An arginine on a surface loop stands out at this site, offering a binder both a positive charge and a long stalk to lean on. It belongs to the target, a metallo-beta-lactamase domain-containing protein from unclassified Chloroflexota. Every structure and binding effect here is a computed estimate, presumably sensible but never measured.

Target sequence: MEVLPNVHALRLRGAQAYLIVEDELTLVDAGHRGSGQIVASYLRRLGRRMDELTRIVCTHGHPDHIGGAHEIAAASGAQVFLHPADNERLRIKLRDVISNPSPGPIVAFLTRPPTDPRPLADGDVLPVLDGLRVVHTPGHTPGSVCLHSPSRRFVIVGDLLQRARGHVTLPNYFFTDDMSLARRSIGRLAELDVDTILFSHYPPCREQARDALRQLAS

Starting binder: MDPDSEFFEVAEIFSEVVRLAKSGKFGKKKMKELVEEIFEDFSDDPVYGEFYEILLQIIDEVYAMQKS

The predicted pose of the binder on its target:
Amino acid sequence: MEVLPNVHALRLRGAQAYLIVEDELTLVDAGHRGSGQIVASYLRRLGRRMDELTRIVCTHGHPDHIGGAHEIAAASGAQVFLHPADNERLRIKLRDVISNPSPGPIVAFLTRPPTDPRPLADGDVLPVLDGLRVVHTPGHTPGSVCLHSPSRRFVIVGDLLQRARGHVTLPNYFFTDDMSLARRSIGRLAELDVDTILFSHYPPCREQARDALRQLAS
Amino acid sequence: MDPDSEFFEVAEIFSEVVRLAKSGKFGKKKMKELVEEIFEDFSDDPVYGEFYEILLQIIDEVYAMQKS
Repeated sequence: MEVLPNVHALRLRGAQAYLIVEDELTLVDAGHRGSGQIVASYLRRLGRRMDELTRIVCTHGHPDHIGGAHEIAAASGAQVFLHPADNERLRIKLRDVISNPSPGPIVAFLTRPPTDPRPLADGDVLPVLDGLRVVHTPGHTPGSVCLHSPSRRFVIVGDLLQRARGHVTLPNYFFTDDMSLARRSIGRLAELDVDTILFSHYPPCREQARDALRQLAS
Repeated sequence: MDPDSEFFEVAEIFSEVVRLAKSGKFGKKKMKELVEEIFEDFSDDPVYGEFYEILLQIIDEVYAMQKS
């Protein structure tokens, strides 16, 4: 559903993704493996074609954010983007599963990785909504990024932040690699001028978003 | 990784099957029969069919490694 002008939230497998609707389409995150049908169905409802999707921008390399990227890219021709600090998450091989058959690595292995994602870097500006800025916010994963629209005053935060009972909170302790680093990244995020926070697992924060970030960072 | 992940249950099945195959308790044919029985009750979602085929490939590889 459209949550901001030109910005649609899609409930994919395991996480929300955001479709930015312009002449070209941009998808932020890709859900778990098998999410391609949901994307295709949503585009049909908008009267848009899969080949109009030119970018898949992953906030980080967890299976519920990158797992659909391969199949969606194959159907659309879209370029997949990921911060290279998360590239190692894409390299779990069949022999690794046999050597150490633990559920975590197996879920990662079952995520069909995109081949050769294009690198994101801190400060990159994508040609989306008159400039969508990449902010490297490591902590949840080493390659976690947020996407900031200065002109539309929103930020897509991936899993850097949670929302509990209407309050913006720290990332999930058990699924965050480095909480101390995540706190420092939140401090950088709190300097942004935003009205709306867009999450992967929660409803948008539209009320006092900037104040919520600054309070969490203090 | 979220332990409530949709695919975590399948990953636990993979883990158990690989461990059992490596133990040598059953032959390759019996291992594939056990996996077929486990996956009979899973969703008809095509993704689970893909996981089944991947697990059969893993079983083949485990037994191939034991020959060398």

The arginine is target Arg33, which shares the site's loops with Arg13, His32 and Phe175. Target residues from Leu94 to Leu110 add a largely hydrophobic, helical surface. The 68-residue minibinder meets the site with its first and third helices and adjoining loops. Each step edits the template, meaning the best binder so far, and is judged against it.

## Step 1: Position 18

Problem: Val18, in the binder's first helix, rests against target Ile98 and Pro101. What does Val18Ile do?

Solution: The edit is predicted to be advantageous and enters the template. Ile18 touches Pro101 but here loses Ile98. Elsewhere, binder Phe7 gains target Arg13, while binder Ile54 leaves target Phe109. A larger hydrophobic side chain may fit better, though the contacts do not clearly explain the gain.

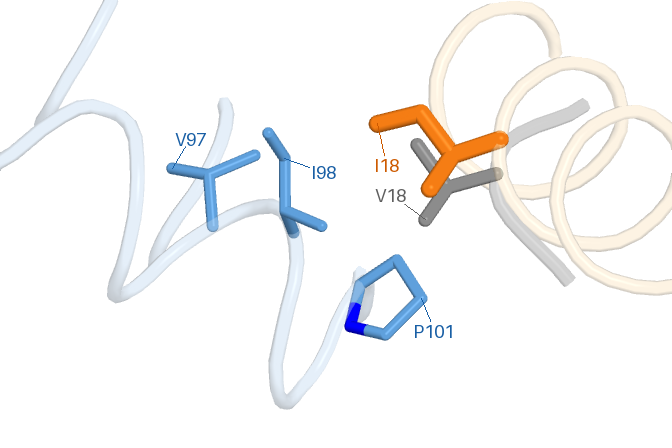
Val18Ile is shown with the old side chain gray, the new one orange, and target Val97, Ile98 and Pro101 blue. Here and below, any dashes link polar atoms that lie close in one sampled model; the text follows the consensus of the predictions, so the two can differ.

## Step 2: Positions 2 and 5

Problem: In the template's opening loop, Asp2 has no stable partner and Ser5 grazes target His32. How does Asp2Ser+Ser5Asp fare?

Solution: This pair is predicted to be advantageous, and both edits are kept. Ser2 brushes target Phe175, while Asp5 lies against His32 and hydrogen-bonds to it. That bond may outweigh repulsion from nearby target Asp64, but neither edit is tested alone.

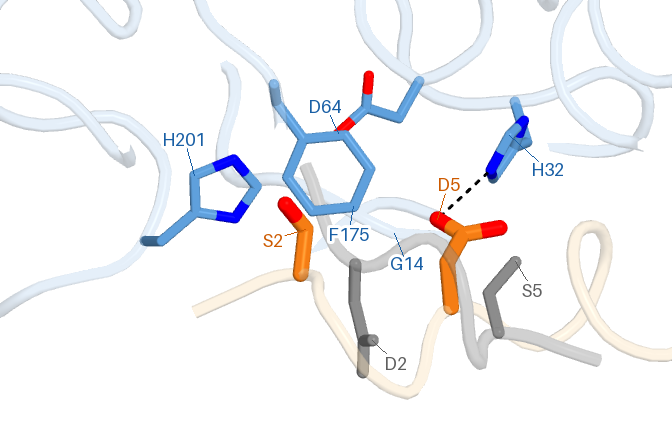
Asp2Ser+Ser5Asp is shown with target His32, Asp64 and Phe175.

## Step 3: Positions 5 and 7

Problem: Binder Asp5 bonds to target His32, and Phe7 nestles against target Arg13, His32 and Arg33. What follows from Asp5Ser+Phe7Tyr?

Solution: The change is predicted to be severely damaging, so the template stands. Ser5 retains a hydrogen bond to His32. Tyr7 touches His32 and bonds to the Arg33 backbone but loses its packing against both arginines, and binder Phe51 also leaves Arg33. The hydroxyl may displace the ring, although the serine could share the blame.

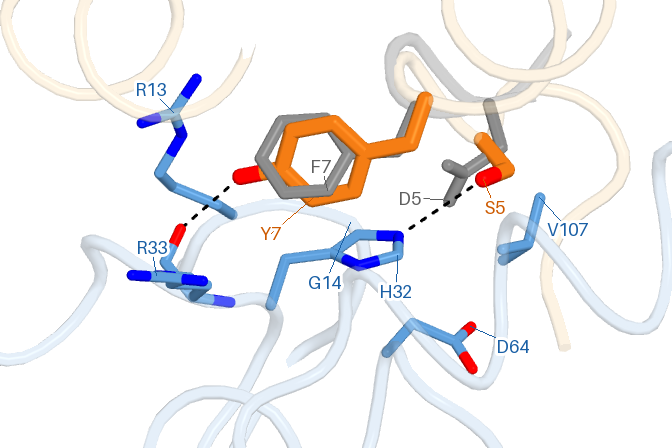
Asp5Ser+Phe7Tyr appears beside target Arg13, His32, Arg33 and Asp64.

## Step 4: Positions 7 and 58

Problem: Binder Phe7 meets target Arg13, His32 and Arg33, while Ile58 in the third helix meets target Leu94 and Ile98. What about Phe7Leu+Ile58Val?

Solution: Together they are predicted to be highly damaging and are dropped. Val58 keeps the same partners. Leu7 touches target His32 and Val107 but neither arginine, and binder Asp4 replaces Asp5 in bonding to His32. Losing the flat ring is a plausible cause, though the smaller valine may contribute.

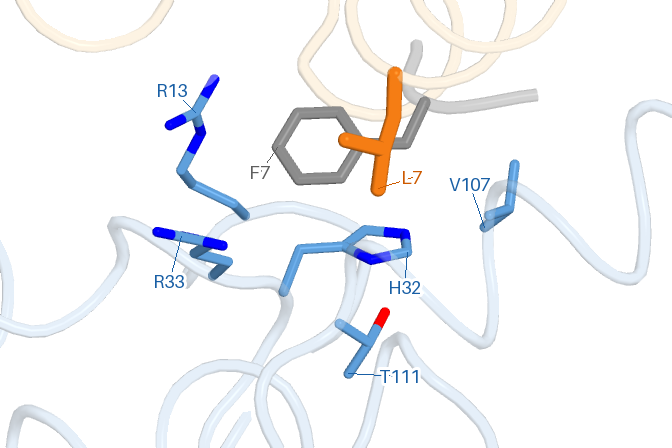
Phe7Leu is drawn with target Arg13, His32, Arg33 and Val107.

## Step 5: Positions 6 and 18

Problem: Binder Glu6 forms a salt bridge with target Arg13, and Ile18 sits on target Pro101. Where does Glu6Leu+Ile18Thr lead?

Solution: It is predicted to be very damaging and is discarded. The model finds no reliable placement for the binder. Leucine cannot form a salt bridge and threonine brings polarity to an oily contact, so either edit could be responsible.

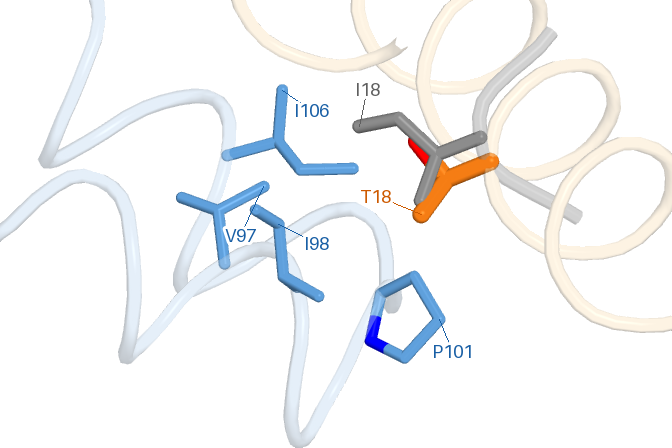
Ile18Thr is shown near target Ile98, Pro101 and Ile106.

## Step 6: Positions 7 and 51

Problem: Binder Phe7 touches target Arg13, His32 and Arg33, and Phe51 touches target Arg33 and Leu110. How does Phe7His+Phe51Asn compare?

Solution: The template stays, as the pair is predicted to be severely damaging. His7 retains only His32, Asn51 trades its packing for a hydrogen bond to Arg33, and binder Asp5 loses His32. Smaller polar groups probably cannot replace the surface these rings cover.

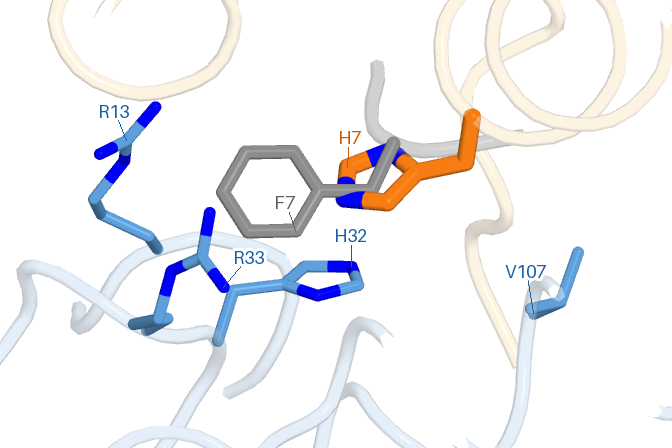
Phe7His appears with target Arg13, His32 and Arg33.

## Step 7: Positions 12 and 51

Problem: Binder Glu12 leans on target Pro103, while Phe51 spans target Arg33 and Leu110. What comes of Glu12Leu+Phe51Tyr?

Solution: These edits are predicted to be strongly damaging, and neither is kept. Leu12 only skims Pro103, Tyr51 holds Leu110 without Arg33, and binder Asp5 again loses target His32. Like asparagine, tyrosine may be too polar at position 51, but both come with a second edit.

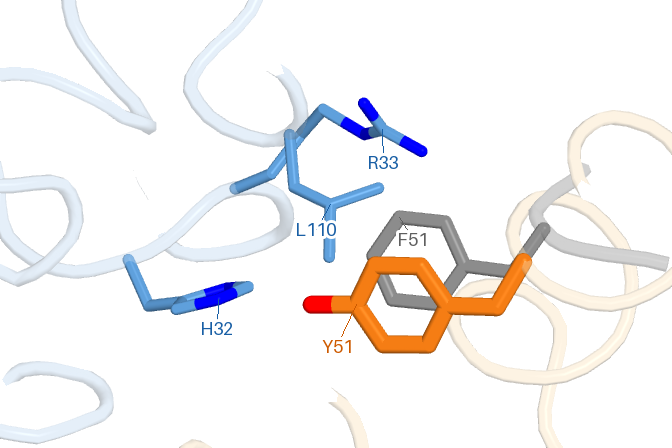
Phe51Tyr is drawn beside target His32, Arg33 and Leu110.

## Step 8: Positions 5 and 54

Problem: Binder Asp5 bonds to target His32 near Asp64, and Ile54 touches target Leu110 and, in this comparison, Phe109. What does Asp5His+Ile54Leu do?

Solution: The combination is predicted to be damaging and is set aside. His5 finds no lasting partner, Leu54 touches only Phe109, and binder Val47 leaves target Arg33. Relieving the like-charge pairing apparently does not make up for the lost hydrogen bond and packing.

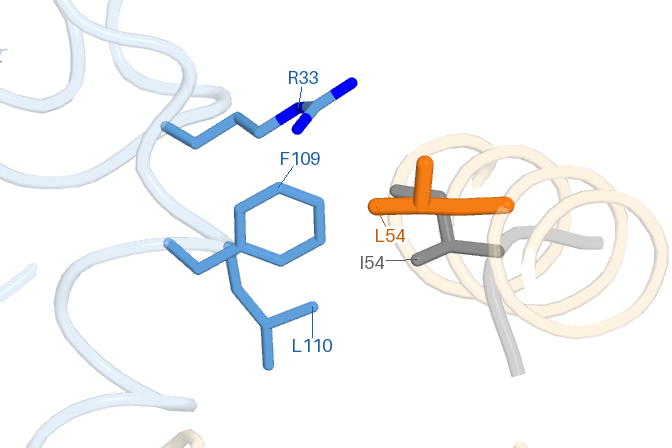
Ile54Leu is shown with target Arg33, Phe109 and Leu110.

## Step 9: Position 7

Problem: Binder Phe7 lies against target Arg13, His32 and Arg33. How does Phe7Met fare alone?

Solution: This single edit is predicted to be severely damaging and is rejected. No trustworthy bound arrangement emerges. Methionine is hydrophobic but flexible, which suggests that the site needs the rigid, flat shape of phenylalanine as well as its oiliness.

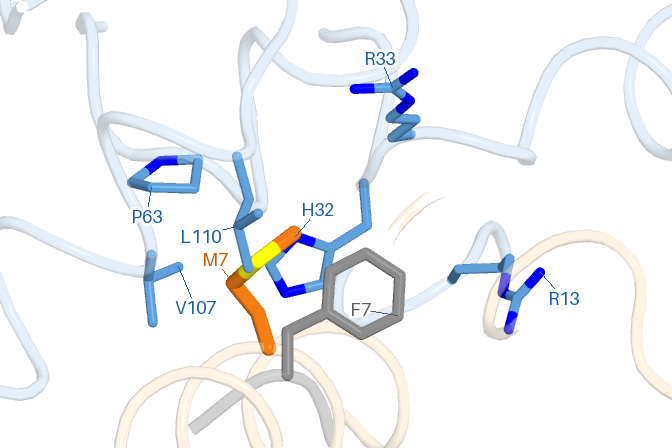
Phe7Met, laid onto the earlier design's pose, is shown with target Arg13, His32 and Arg33.

## Step 10: Positions 8 and 11

Problem: Binder Phe8 rests on target Pro103, and Ala11 on Pro103 and Ile106. What follows from Phe8Trp+Ala11Gly?

Solution: The pair is predicted to be advantageous and joins the template. Trp8 covers target Pro103, Gly104 and Phe175, while Gly11 grazes Pro103, Ile106 and Val107. Binder Ser15 gains packing on target Pro101 and Ser102, and Lys22 bonds to the target's Ser99 backbone, although Phe7 loses Arg33. The broader ring may add coverage while glycine lets the helix settle closer, but their effects cannot be separated.

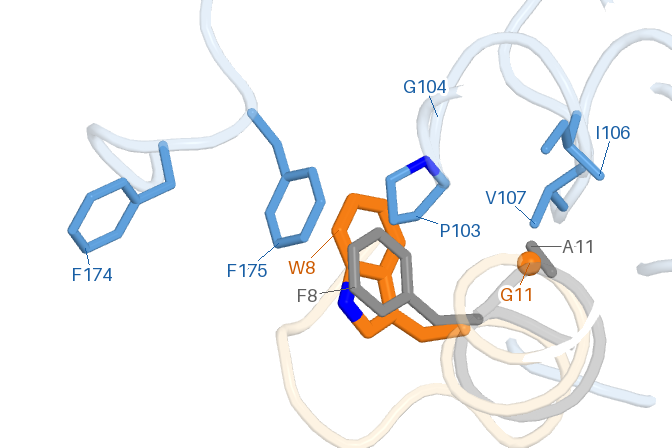
Phe8Trp+Ala11Gly appears with target Pro103, Gly104, Ile106 and Phe175.

## Step 11: Positions 54 and 64

Problem: Binder Ile54 now touches target Leu110, and Ala64 has no regular partner. What about Ile54Thr+Ala64Lys?

Solution: The edits are predicted to be tolerated, with no clear gain, so the template remains. Thr54 still meets Leu110 and Lys64 makes no steady contact. Threonine branches like isoleucine, which may preserve enough of the fit.

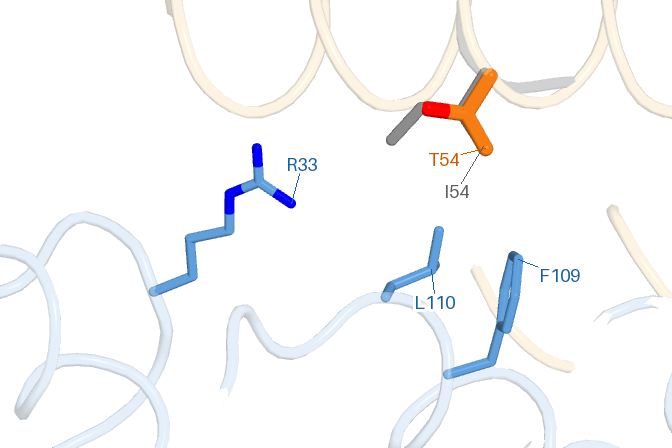
Ile54Thr is drawn near target Arg33, Phe109 and Leu110.

## Step 12: Positions 3 and 44

Problem: Binder Pro3 lies on target Phe175, while Asp44 has no settled contact. How does Pro3Phe+Asp44Ser compare?

Solution: About level with the template, this change is predicted to be tolerated but is not adopted. Phe3 reaches target Phe174 as well as Phe175, Ser44 stays free, and binder Met1 loses target Pro63. The added aromatic contact may simply offset that loss.

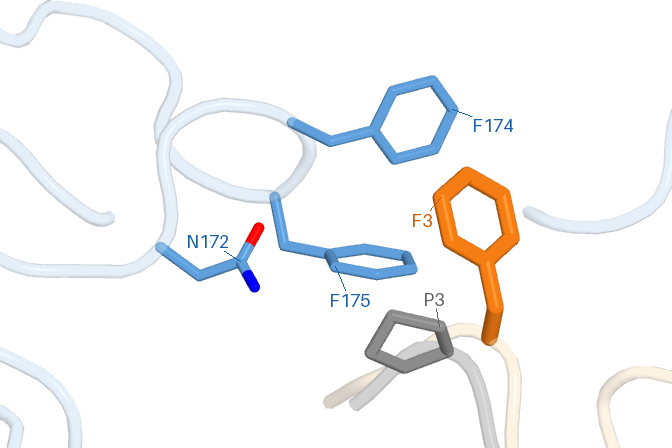
Pro3Phe is shown beside target Asn172, Phe174 and Phe175.

## Step 13: Position 15

Problem: Binder Ser15 touches target Pro101 and Ser102 and hydrogen-bonds to the Pro101 backbone. What does Ser15Ile do?

Solution: It is predicted to be highly damaging, and serine stays. Ile15 extends to target Pro103 and Ile106 but lacks the hydrogen bond. Binder Arg19 also loses its bond to the Pro101 backbone, and Glu12 leaves Pro103. The bulkier side chain probably pushes the helix off this loop, despite touching more of the target itself.

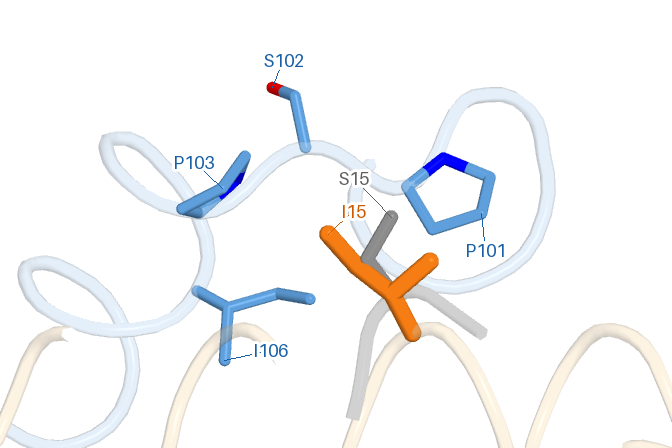
Ser15Ile appears with target Pro101, Ser102, Pro103 and Ile106.

## Step 14: Positions 6 and 7

Problem: Binder Glu6 pairs with target Arg13, and Phe7 now touches target Arg13, His32 and Val107. Where does Glu6Ala+Phe7Ile lead?

Solution: The pair is predicted to be very damaging and is left behind. Ala6 has no stable contact and Ile7 keeps only His32 and Val107, so both positions release Arg13. Binder Met1 also loses target Pro63 and Asp64. The grip on Arg13 likely helps seat this end of the binder.

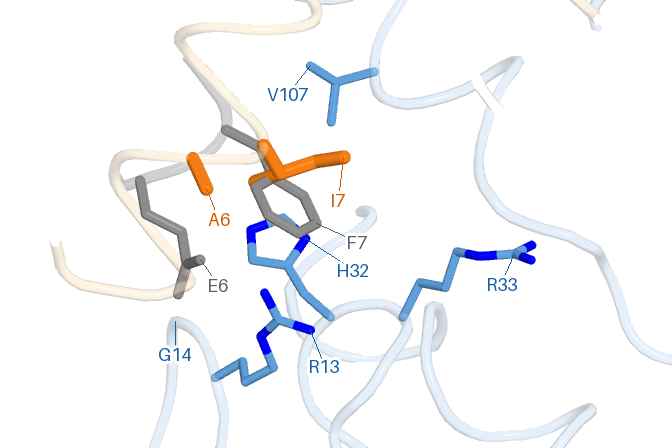
Glu6Ala+Phe7Ile is drawn with target Arg13, His32 and Val107.

## Step 15: Positions 7 and 47

Problem: Binder Phe7 meets target Arg13, His32 and Val107, and Val47 leans on target Arg33. What comes of Phe7Gln+Val47Gln?

Solution: These edits are predicted to be severely damaging and are not retained. The binder cannot be placed with confidence. Swapping hydrophobic groups for flexible amides probably undoes the packing, though each edit's share is unknown.

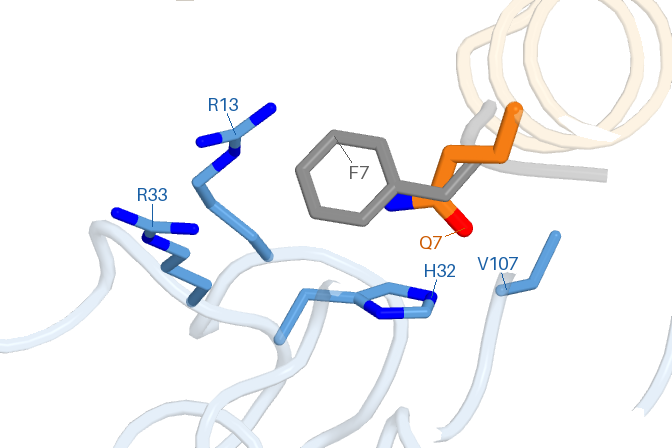
Phe7Gln is shown near target Arg13, His32, Arg33 and Val107.

## What the target asks of a binder

The best design is the template from step 10, carrying Asp2Ser+Ser5Asp+Phe8Trp+Ala11Gly+Val18Ile. Its interface is modelled with confidence, and it is predicted to be strongly advantageous relative to the start.

Final binder: MSPDDEFWEVGEIFSEVIRLAKSGKFGKKKMKELVEEIFEDFSDDPVYGEFYEILLQIIDEVYAMQKS

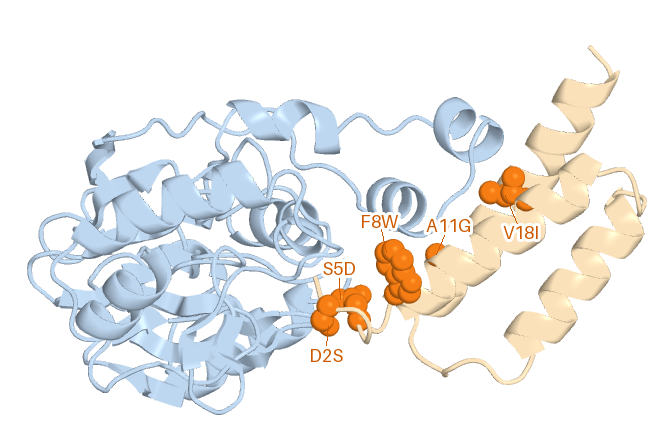
The whole final complex shows the target in pale blue, the binder in pale orange and the changed side chains as orange spheres.

The predictions favor phenylalanine at binder position 7, against target Arg13 and His32. Every variant replacing it fares far worse, though only methionine is tested alone. Beside it, they favor an acid at 6 for Arg13 and aspartate at 5 for His32, on evidence from paired edits.

Along the target surface from Ile98 to Val107, they favor tryptophan at binder position 8 together with glycine at 11, a small hydrogen-bonding serine at 15 and isoleucine at 18. On the third helix, Phe51 appears worth keeping against target Arg33 and Leu110, with Val47 and Ile58 adding hydrophobic packing. The salt bridges from binder Asp45 to Arg13 and Glu50 to Arg33 persist but are untested.

Binder positions 3, 44, 54 and 64 accept some change. The predictions argue against bulk at 15, against giving up the hold on Arg13 and, less certainly, against polar replacements at 18, 47 and 51.